The target is small ribosomal subunit protein uS19c.

Target sequence: MSRSLKKIPFISLSLLTKIEKMNKIGSNRNIIITWSRSSTILPLMVGYTFAVYNGREHIPLLISDQMIGYKLGEFVQTRVYLGHTKTDKKSKR

Starting nanobody, numbered sequentially along the chain: QVQLVESGGGLVQAEGSLRLSCLVSGDIDDIYILGWYRQAPGKQREFVARINSGDSTKYADSVRGRFTISKDNSKKTLYLQMGSLQPEDTAVYYCRLATISDYWGQGTQVTVSS

Predicted complex (target, then binder):
């Protein structure tokens, strides 16, 4: 059954509400802050910047056409606070 | 169901002006972005300008100050006023409607002669 290949895209209600607000107030410089890594990138999001949570901080991500259909989290790598070895591997300390 | 039809393209001399129109037919959501993109021969399609439902605009650096995007909600029409045209502006210009879905027009040719 091929029904699973055609799904309604998931987008969190809190994120959709923020997009609506930004779109209606006419601001062209707003950054939308979100924790919803599992939300689908929609065509109406292209050209805006989303600050997506990585487990530690919100990382700015400019949405491009080629990102439509992916999830926001796929473009922002998760950071667990125990990951400091990457920053220390060349350290003399 | 949604259709976008561009018009107003043509041949124009350098430093000239042109106004493109895009008629949007069908029912569209309250939340959207309308935009213009262009594609010159042998190049990738590039962003030109966009306007959201709240009238916020954004322009590519290459056209800022020369082009003005606008819309008329009562006529369901998107416009691009192009001034100070240069040969580098020669391209097929496409209207785009971005909602939860993505809609494109067929394009209108703009040719700027030196």
């Amino acid at each position: 059954m091929s029904r699973s290949l055609k799904k309604i895209p998931f987008i969190s209600l809190s994120l959709l509400t923020k997009i609506e607000k930004m779109n209606k107030i006419g601001s062209n410089r707003n950054i939308i802050i979100t924790w919803s890594r599992s939300s689908t990138i929609l065509p109406l999001m292209v050209g805006y910047t989303f600050a997506v949570y990585n487990g530690r901080e919100h990382i700015p991500l400019l949405i491009s056409d080629q990102m439509i259909g992916y999830k926001l989290g796929e473009f922002v790598q998760t950071r667990v606070y125990l990951g400091h070895t990457k920053t220390d591997k060349k350290s003399k300390r | 169901q949604v259709q976008l039809v561009e018009s107003g393209g043509g041949l124009v001399q350098a430093e000239g002006s042109l106004r493109l129109s895009c008629l949007v037919s069908g029912d569209i959501d309250d939340i959207y972005i309308l935009g213009w993109y262009r594609q010159a021969p042998g190049k990738q399609r590039e962003f030109v300008a966009r306007i959201n439902s709240g009238d916020s605009t954004k322009y590519a650096d290459s056209v800022r100050g020369r082009f003005t995007i606008s819309k008329d909600n009562s006529k369901k029409t998107l416009y691009l006023q192009m001034g100070s045209l240069q040969p580098e502006d020669t391209a097929v210009y496409y209207c785009r409607l971005a909602t939860i879905s993505d809609y494109w027009g067929q394009g209108t040719q703009v040719t700027v002669s030196s």

All structures here are computed, and every effect on binding is a prediction rather than a measurement.

In round 1, Ile33Thr in the binder's CDR1 leaves predicted affinity about the same. Neither version settles into a reliable pose on the target, so no contacts can be compared. The starting design is retained.

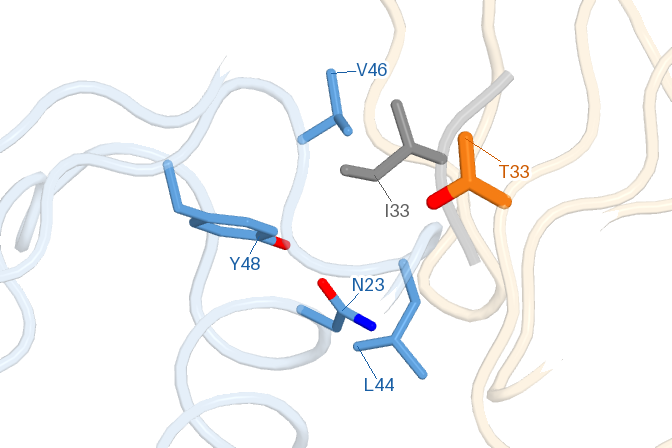
Ile33Thr near target Asn23, Leu44, Val46 and Tyr48, with the old side chain gray, the new one orange and target residues blue. Each close-up shows one of several predicted models, with close polar atoms joined by dashes; the text goes by what most predictions agree on, which may be fewer bonds.

Round 2 tries Arg50Asn in CDR2, which is predicted to bind worse. A long, positive side chain becomes short and neutral, but with no dependable pose for either design, contacts cannot explain the loss. Arg50 stays.

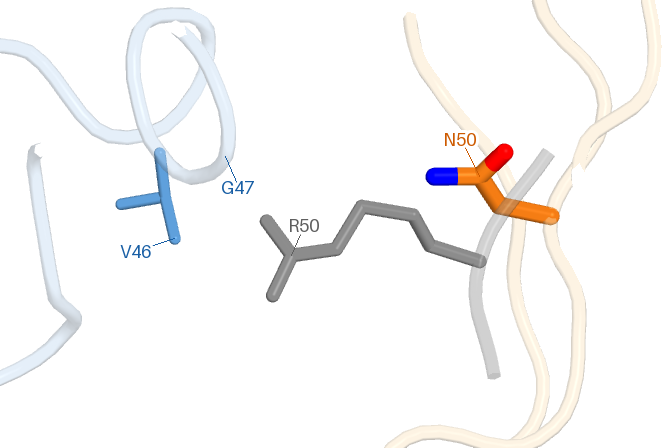
Arg50Asn beside target Val46 and Gly47.

In round 3, Ile31Ser in CDR1 is predicted to boost binding. The nanobody now adopts a credible pose, with Ser31 resting against Glu20 in a target helix. A small, polar side chain may suit this charged neighbor better than a branched hydrocarbon does. This variant becomes the best design so far.

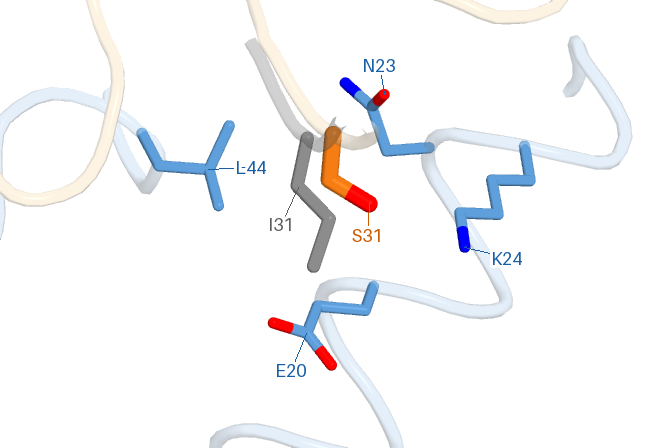
Ile31Ser with target Glu20, Asn23, Lys24 and Leu44.

Round 4 repeats Ile33Thr, now alongside Ser31, and predicted affinity is higher. Ile33 lies against target Leu44, whereas Thr33 hydrogen-bonds to target Asn23. Threonine keeps the branched shape and adds a hydroxyl, which apparently helps only once the loop is seated, as the contrast with round 1 suggests. Thr33 is carried forward.

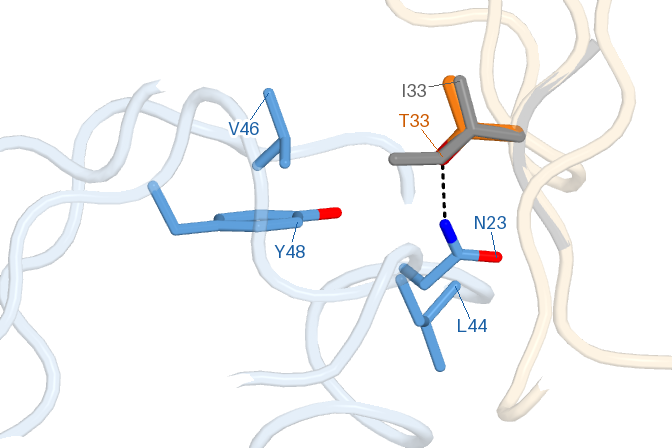
Ile33Thr with target Asn23, Leu44, Val46 and Tyr48.

Round 5 combines Gly54Val/Ala98Gly/Thr99Val/Ile100Ala across CDR2 and CDR3, and the variant is far less likely to bind, by the model. Beforehand, Gly54 and Thr99 form backbone-to-backbone hydrogen bonds with target Asn23 and Leu44, while Ala98 and Ile100 lean on target Pro43 and Leu42. Afterward, no reliable pose remains. Trimming nonpolar contacts or restricting the glycine's backbone could each contribute, and the whole set is discarded.

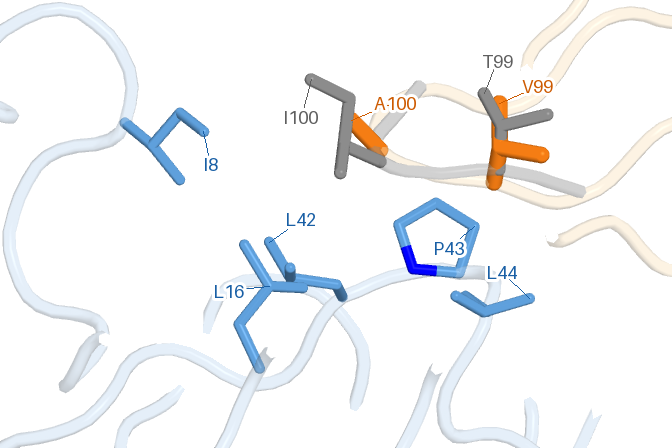
Ile100Ala and Thr99Val, overlaid on the earlier design's pose, near target Leu42, Pro43 and Leu44.

In round 6, Asp30Ser/Ser56Gly is predicted to be harmless but brings no gain. In CDR1, a salt bridge to target Lys24 becomes a hydrogen bond. In CDR2, Ser56 sits against target Gly26 and hydrogen-bonds to its backbone, while Gly56 only grazes it. Binder Ser31 gains contact with target Asn23, perhaps offsetting these losses. The round 4 design stands.

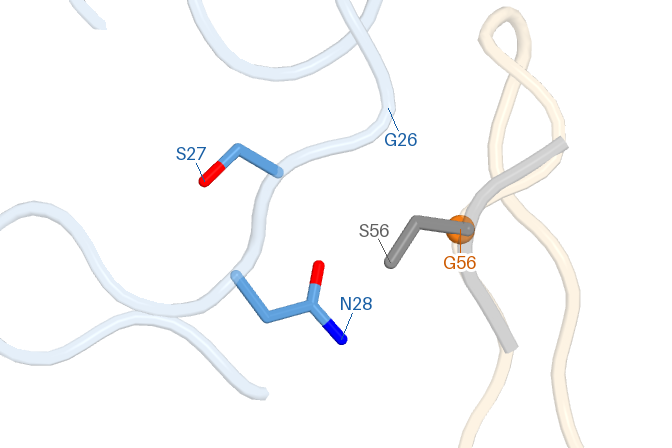
Ser56Gly beside target Gly26, Ser27 and Asn28.

Round 7 introduces Ser31Phe in CDR1, which is predicted to diminish binding. Phenylalanine keeps the contact with target Glu20 and also reaches target Lys24, but the added contact brings no benefit. As with the original isoleucine, a bulky hydrophobic group seems poorly matched to these charged residues. Ser31 is kept.

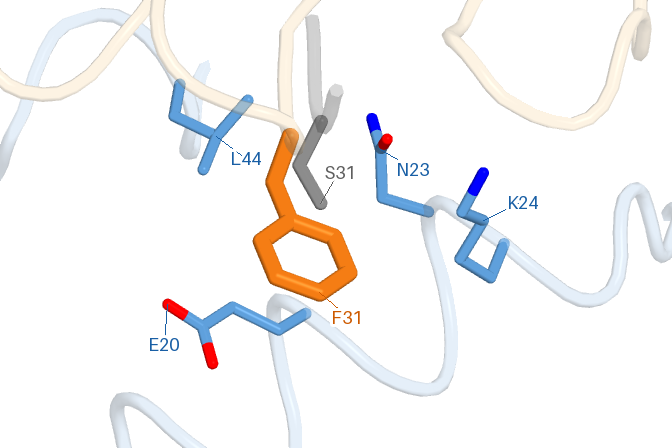
Ser31Phe with target Glu20, Asn23, Lys24 and Leu44.

With Arg96His/Ala98Met in CDR3, round 8 gives a far lower predicted affinity. Arg96 forms a salt bridge with target Asp65 and Ala98 fits against target Pro43, but the variant cannot be placed reliably. Histidine is shorter and mostly uncharged, and methionine may crowd the proline, so either could be responsible. Neither is adopted.

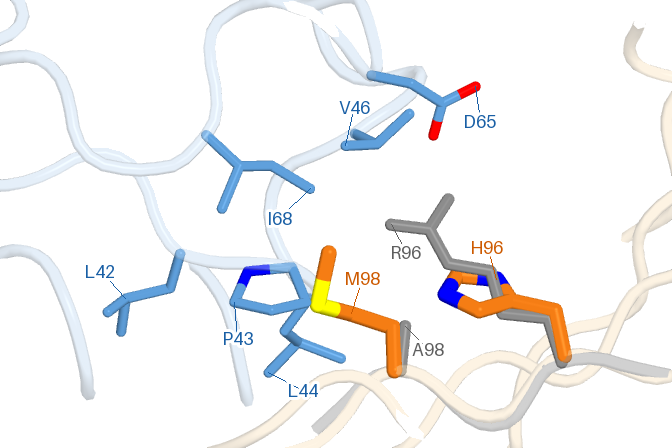
Ala98Met and Arg96His, overlaid on the earlier design's pose, with target residues including Pro43 and Asp65.

Round 9 tests Ser31Ile/Asn52Asp, which is predicted to bind far worse. Ser31 in CDR1 and Asn52 in CDR2 touch target Glu20 and Asn23, respectively, and the variant has no convincing pose. Restoring isoleucine reverses round 3 and plausibly contributes, though a new negative charge beside target Asn23 may also be costly. The pair is dropped.

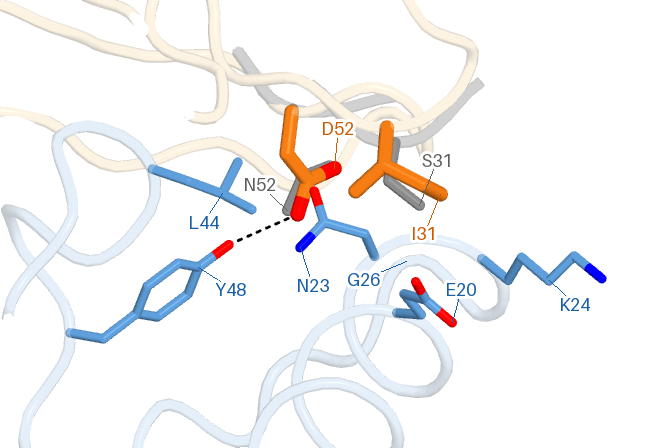
Ser31Ile and Asn52Asp near target Glu20, Asn23, Lys24 and Gly26.

In round 10, Ser31Ile/Arg50Lys/Ser56Asp/Thr99Pro, spanning all three CDRs, is predicted to be very harmful. The replaced residues meet target Glu20, Val46 and Gly47 (faintly), Gly26 and Leu44, in that order, and no trustworthy pose survives. Proline lacks an amide hydrogen and could disrupt the backbone pairing with target Leu44, but Ile31 is also suspect. None of these is retained.

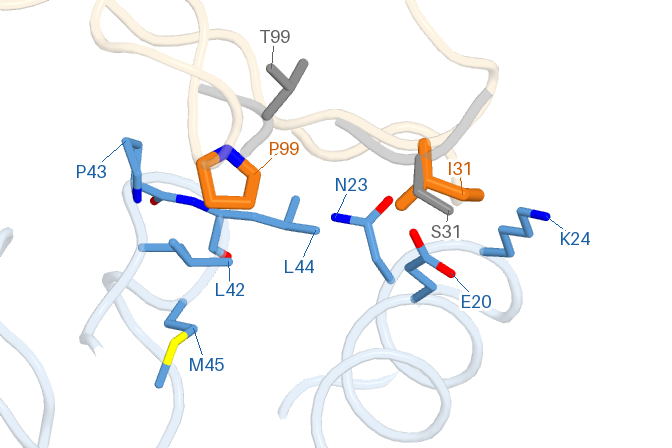
Ser31Ile and Thr99Pro, overlaid on the earlier design's pose, near target Glu20, Asn23, Pro43 and Leu44.

Round 11 makes the CDR2 substitution Ser53Thr, with essentially no change in predicted binding. Threonine still hydrogen-bonds to target Asn23, but trades the bond to that residue's backbone for packing against target Asn23 and Lys24. The extra methyl group seems to gain about as much as it costs, and Ser53 stays.

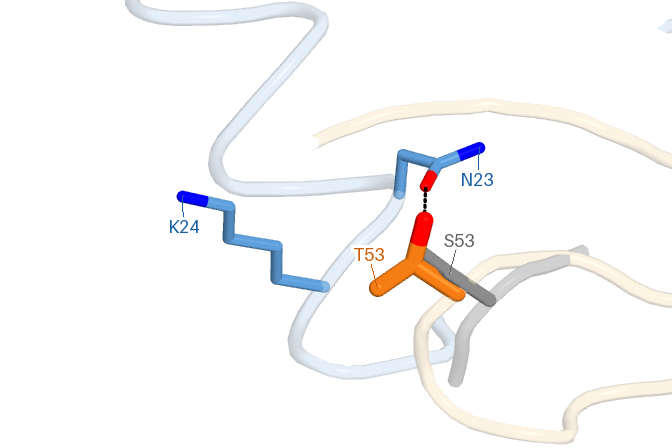
Ser53Thr beside target Asn23 and Lys24.

In round 12, Asp55Gly in CDR2 is about as likely to bind, by the model, as the best design so far. Asp55 has no persistent target contact and Gly55 merely brushes target Gly26, suggesting that this position contributes little. The substitution is not carried forward.

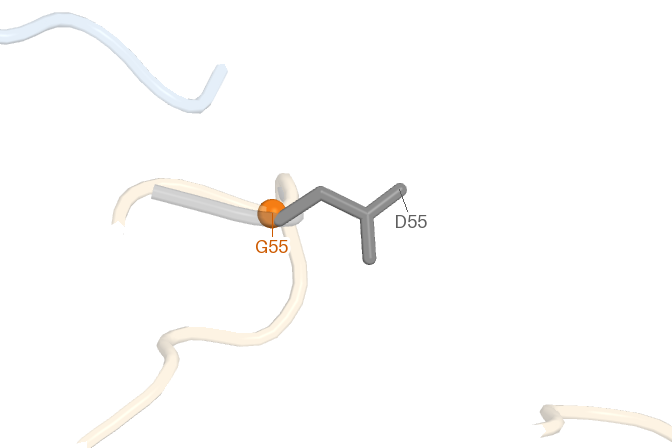
Asp55Gly, with no target residue close enough to be drawn.

Round 13 tries Tyr32Thr in CDR1, and predicted affinity is lower. Both residues hydrogen-bond through their backbone to target Asn23, and binder Ser53 even gains packing there, so the contacts do not explain the decline. The aromatic ring might support the loop's shape. Tyr32 remains.

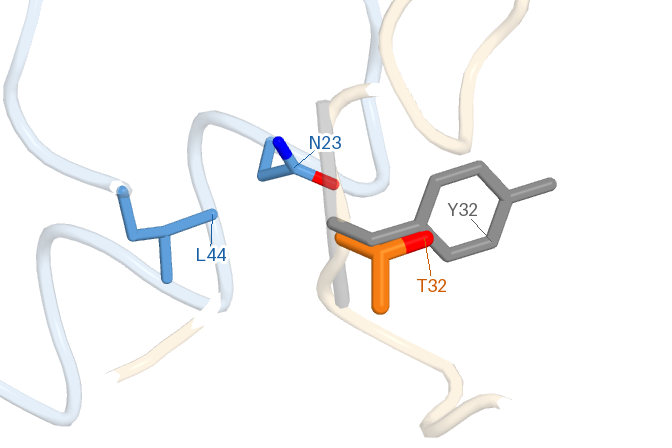
Tyr32Thr with target Asn23 and Leu44.

Round 14 tests Asn52Ser/Ser101Arg, which is predicted to bind better. In CDR2, Ser52 keeps the packing against target Asn23 and adds a hydrogen bond to its backbone. In CDR3, position 101 only skims target Pro43 with either residue. The compact hydroxyl's new bond is a plausible cause, although neither substitution is tested alone. Both enter the best design so far.

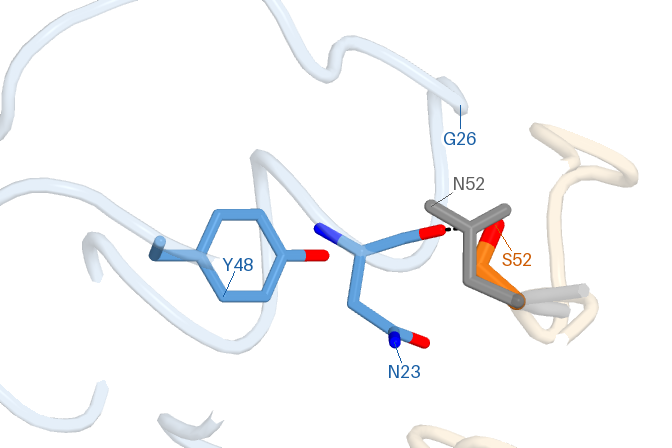
Asn52Ser with target Asn23, Gly26 and Tyr48.

In round 15, Asp30Lys/Arg50His/Ser52Leu/Arg96Ile is predicted to diminish binding sharply, and the pose becomes unreliable. At this stage Asp30 only lightly touches target Lys24, as Arg50 does target Val46 and Gly47. Leucine cannot reproduce the hydroxyl of Ser52 beside target Asn23, isoleucine cannot form the salt bridge to target Asp65, and Lys30 may repel target Lys24. These effects cannot be separated, and the set is rejected.

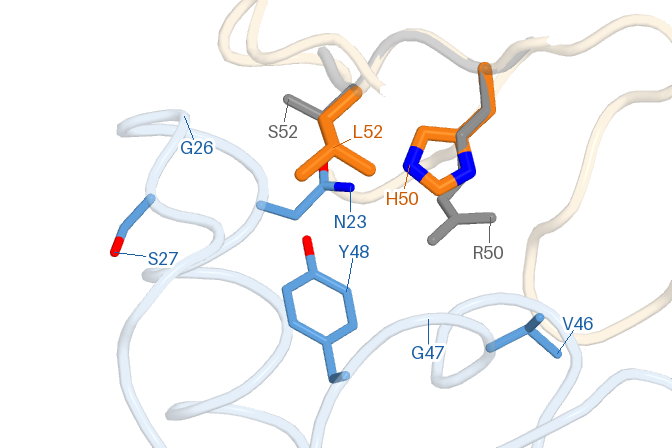
Ser52Leu and Arg50His, overlaid on the earlier design's pose, near target Asn23, Gly26, Val46 and Gly47.

Round 16 introduces Thr99Glu in CDR3, and predicted affinity is far lower. Thr99 pairs its backbone with that of target Leu44, while the variant has no dependable pose. Glutamate has the same backbone groups, so the likely problem is its long, charged side chain beside a nonpolar patch. Thr99 is kept.

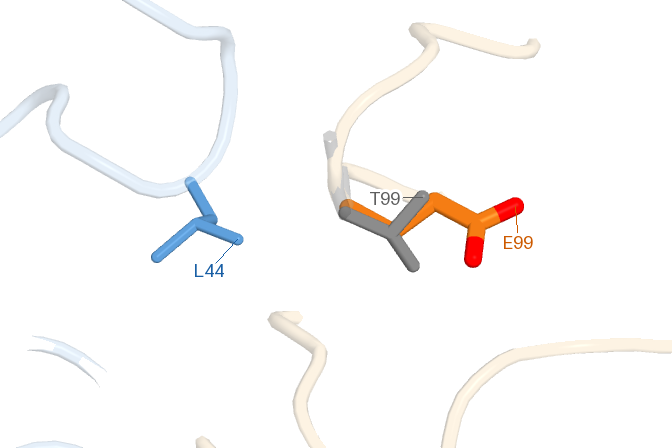
Thr99Glu beside target Leu44.

In round 17, Asp30Ser/Ser56Gly/Thr57Gln/Lys58Asn, in CDR1 and CDR2, is predicted to be helpful and is adopted. Ser30 turns a faint contact with target Lys24 into a hydrogen bond, and Gln57 does likewise with target Asn28, using its own backbone. Gly56 gives up serine's packing on target Gly26 and bond to target Asn28, retaining only glancing contact. Position 58 has no lasting contact either way, and binder Ser31 loses a hydrogen bond to the backbone of target Glu20. Glycine's flexibility may let position 57 approach the target loop. Asp30Ser/Ser56Gly is neutral in round 6, but on a different background, so no single substitution earns the credit.

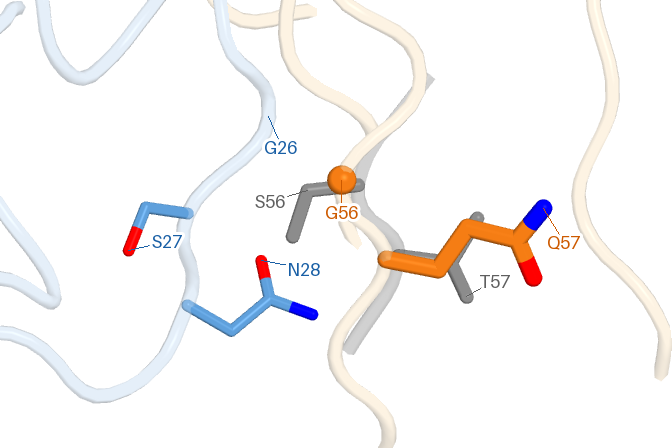
Ser56Gly and Thr57Gln beside target Gly26, Ser27 and Asn28.

The round 17 design is the best overall, carrying Asp30Ser/Ile31Ser/Ile33Thr/Asn52Ser/Ser56Gly/Thr57Gln/Lys58Asn/Ser101Arg. It is predicted to bind far better than the starting nanobody, with moderate confidence in the modeled interface.

Final sequence: QVQLVESGGGLVQAEGSLRLSCLVSGDIDSSYTLGWYRQAPGKQREFVARISSGDGQNYADSVRGRFTISKDNSKKTLYLQMGSLQPEDTAVYYCRLATIRDYWGQGTQVTVSS

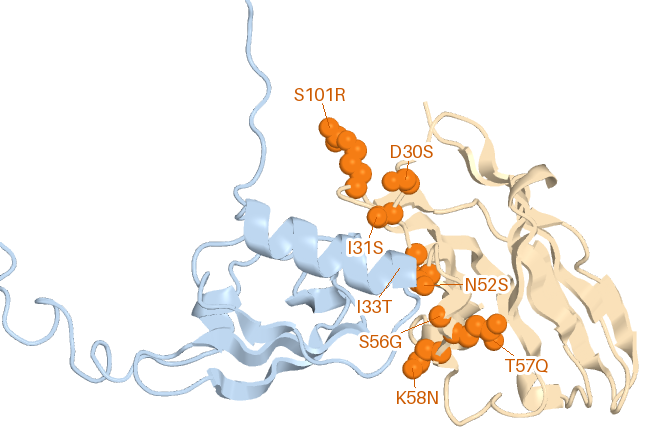
The whole final complex, with the target pale blue, the binder pale orange and side chains that differ from the start as orange spheres.

The predictions favor a binder that surrounds target Asn23 with hydrogen bonds, from small hydroxyl side chains at binder positions 33, 52 and 53 and from the backbone of Tyr32, Ser53 and Gly54. Serines at positions 30 and 31 suit the neighboring target Lys24 and Glu20, and the backbone of binder Gln57 extends the interface to target Asn28.

On the target's nonpolar stretch, the favored arrangement places binder Ile100 against Leu42, Ala98 and Asp102 against Pro43, and an uncharged Thr99 backbone to backbone with Leu44. Target Asp65 takes a salt bridge from binder Arg96 and a hydrogen bond from framework Tyr37.

The predictions disfavor bulky hydrophobic residues at binder position 31, threonine in place of Tyr32, asparagine in place of Arg50 and, most strongly among single substitutions, glutamate at position 99. They also argue for preserving Gly54, Arg96, Ala98 and Ile100, although these are altered only in combination. Ser53Thr and Asp55Gly appear tolerated, with no predicted gain.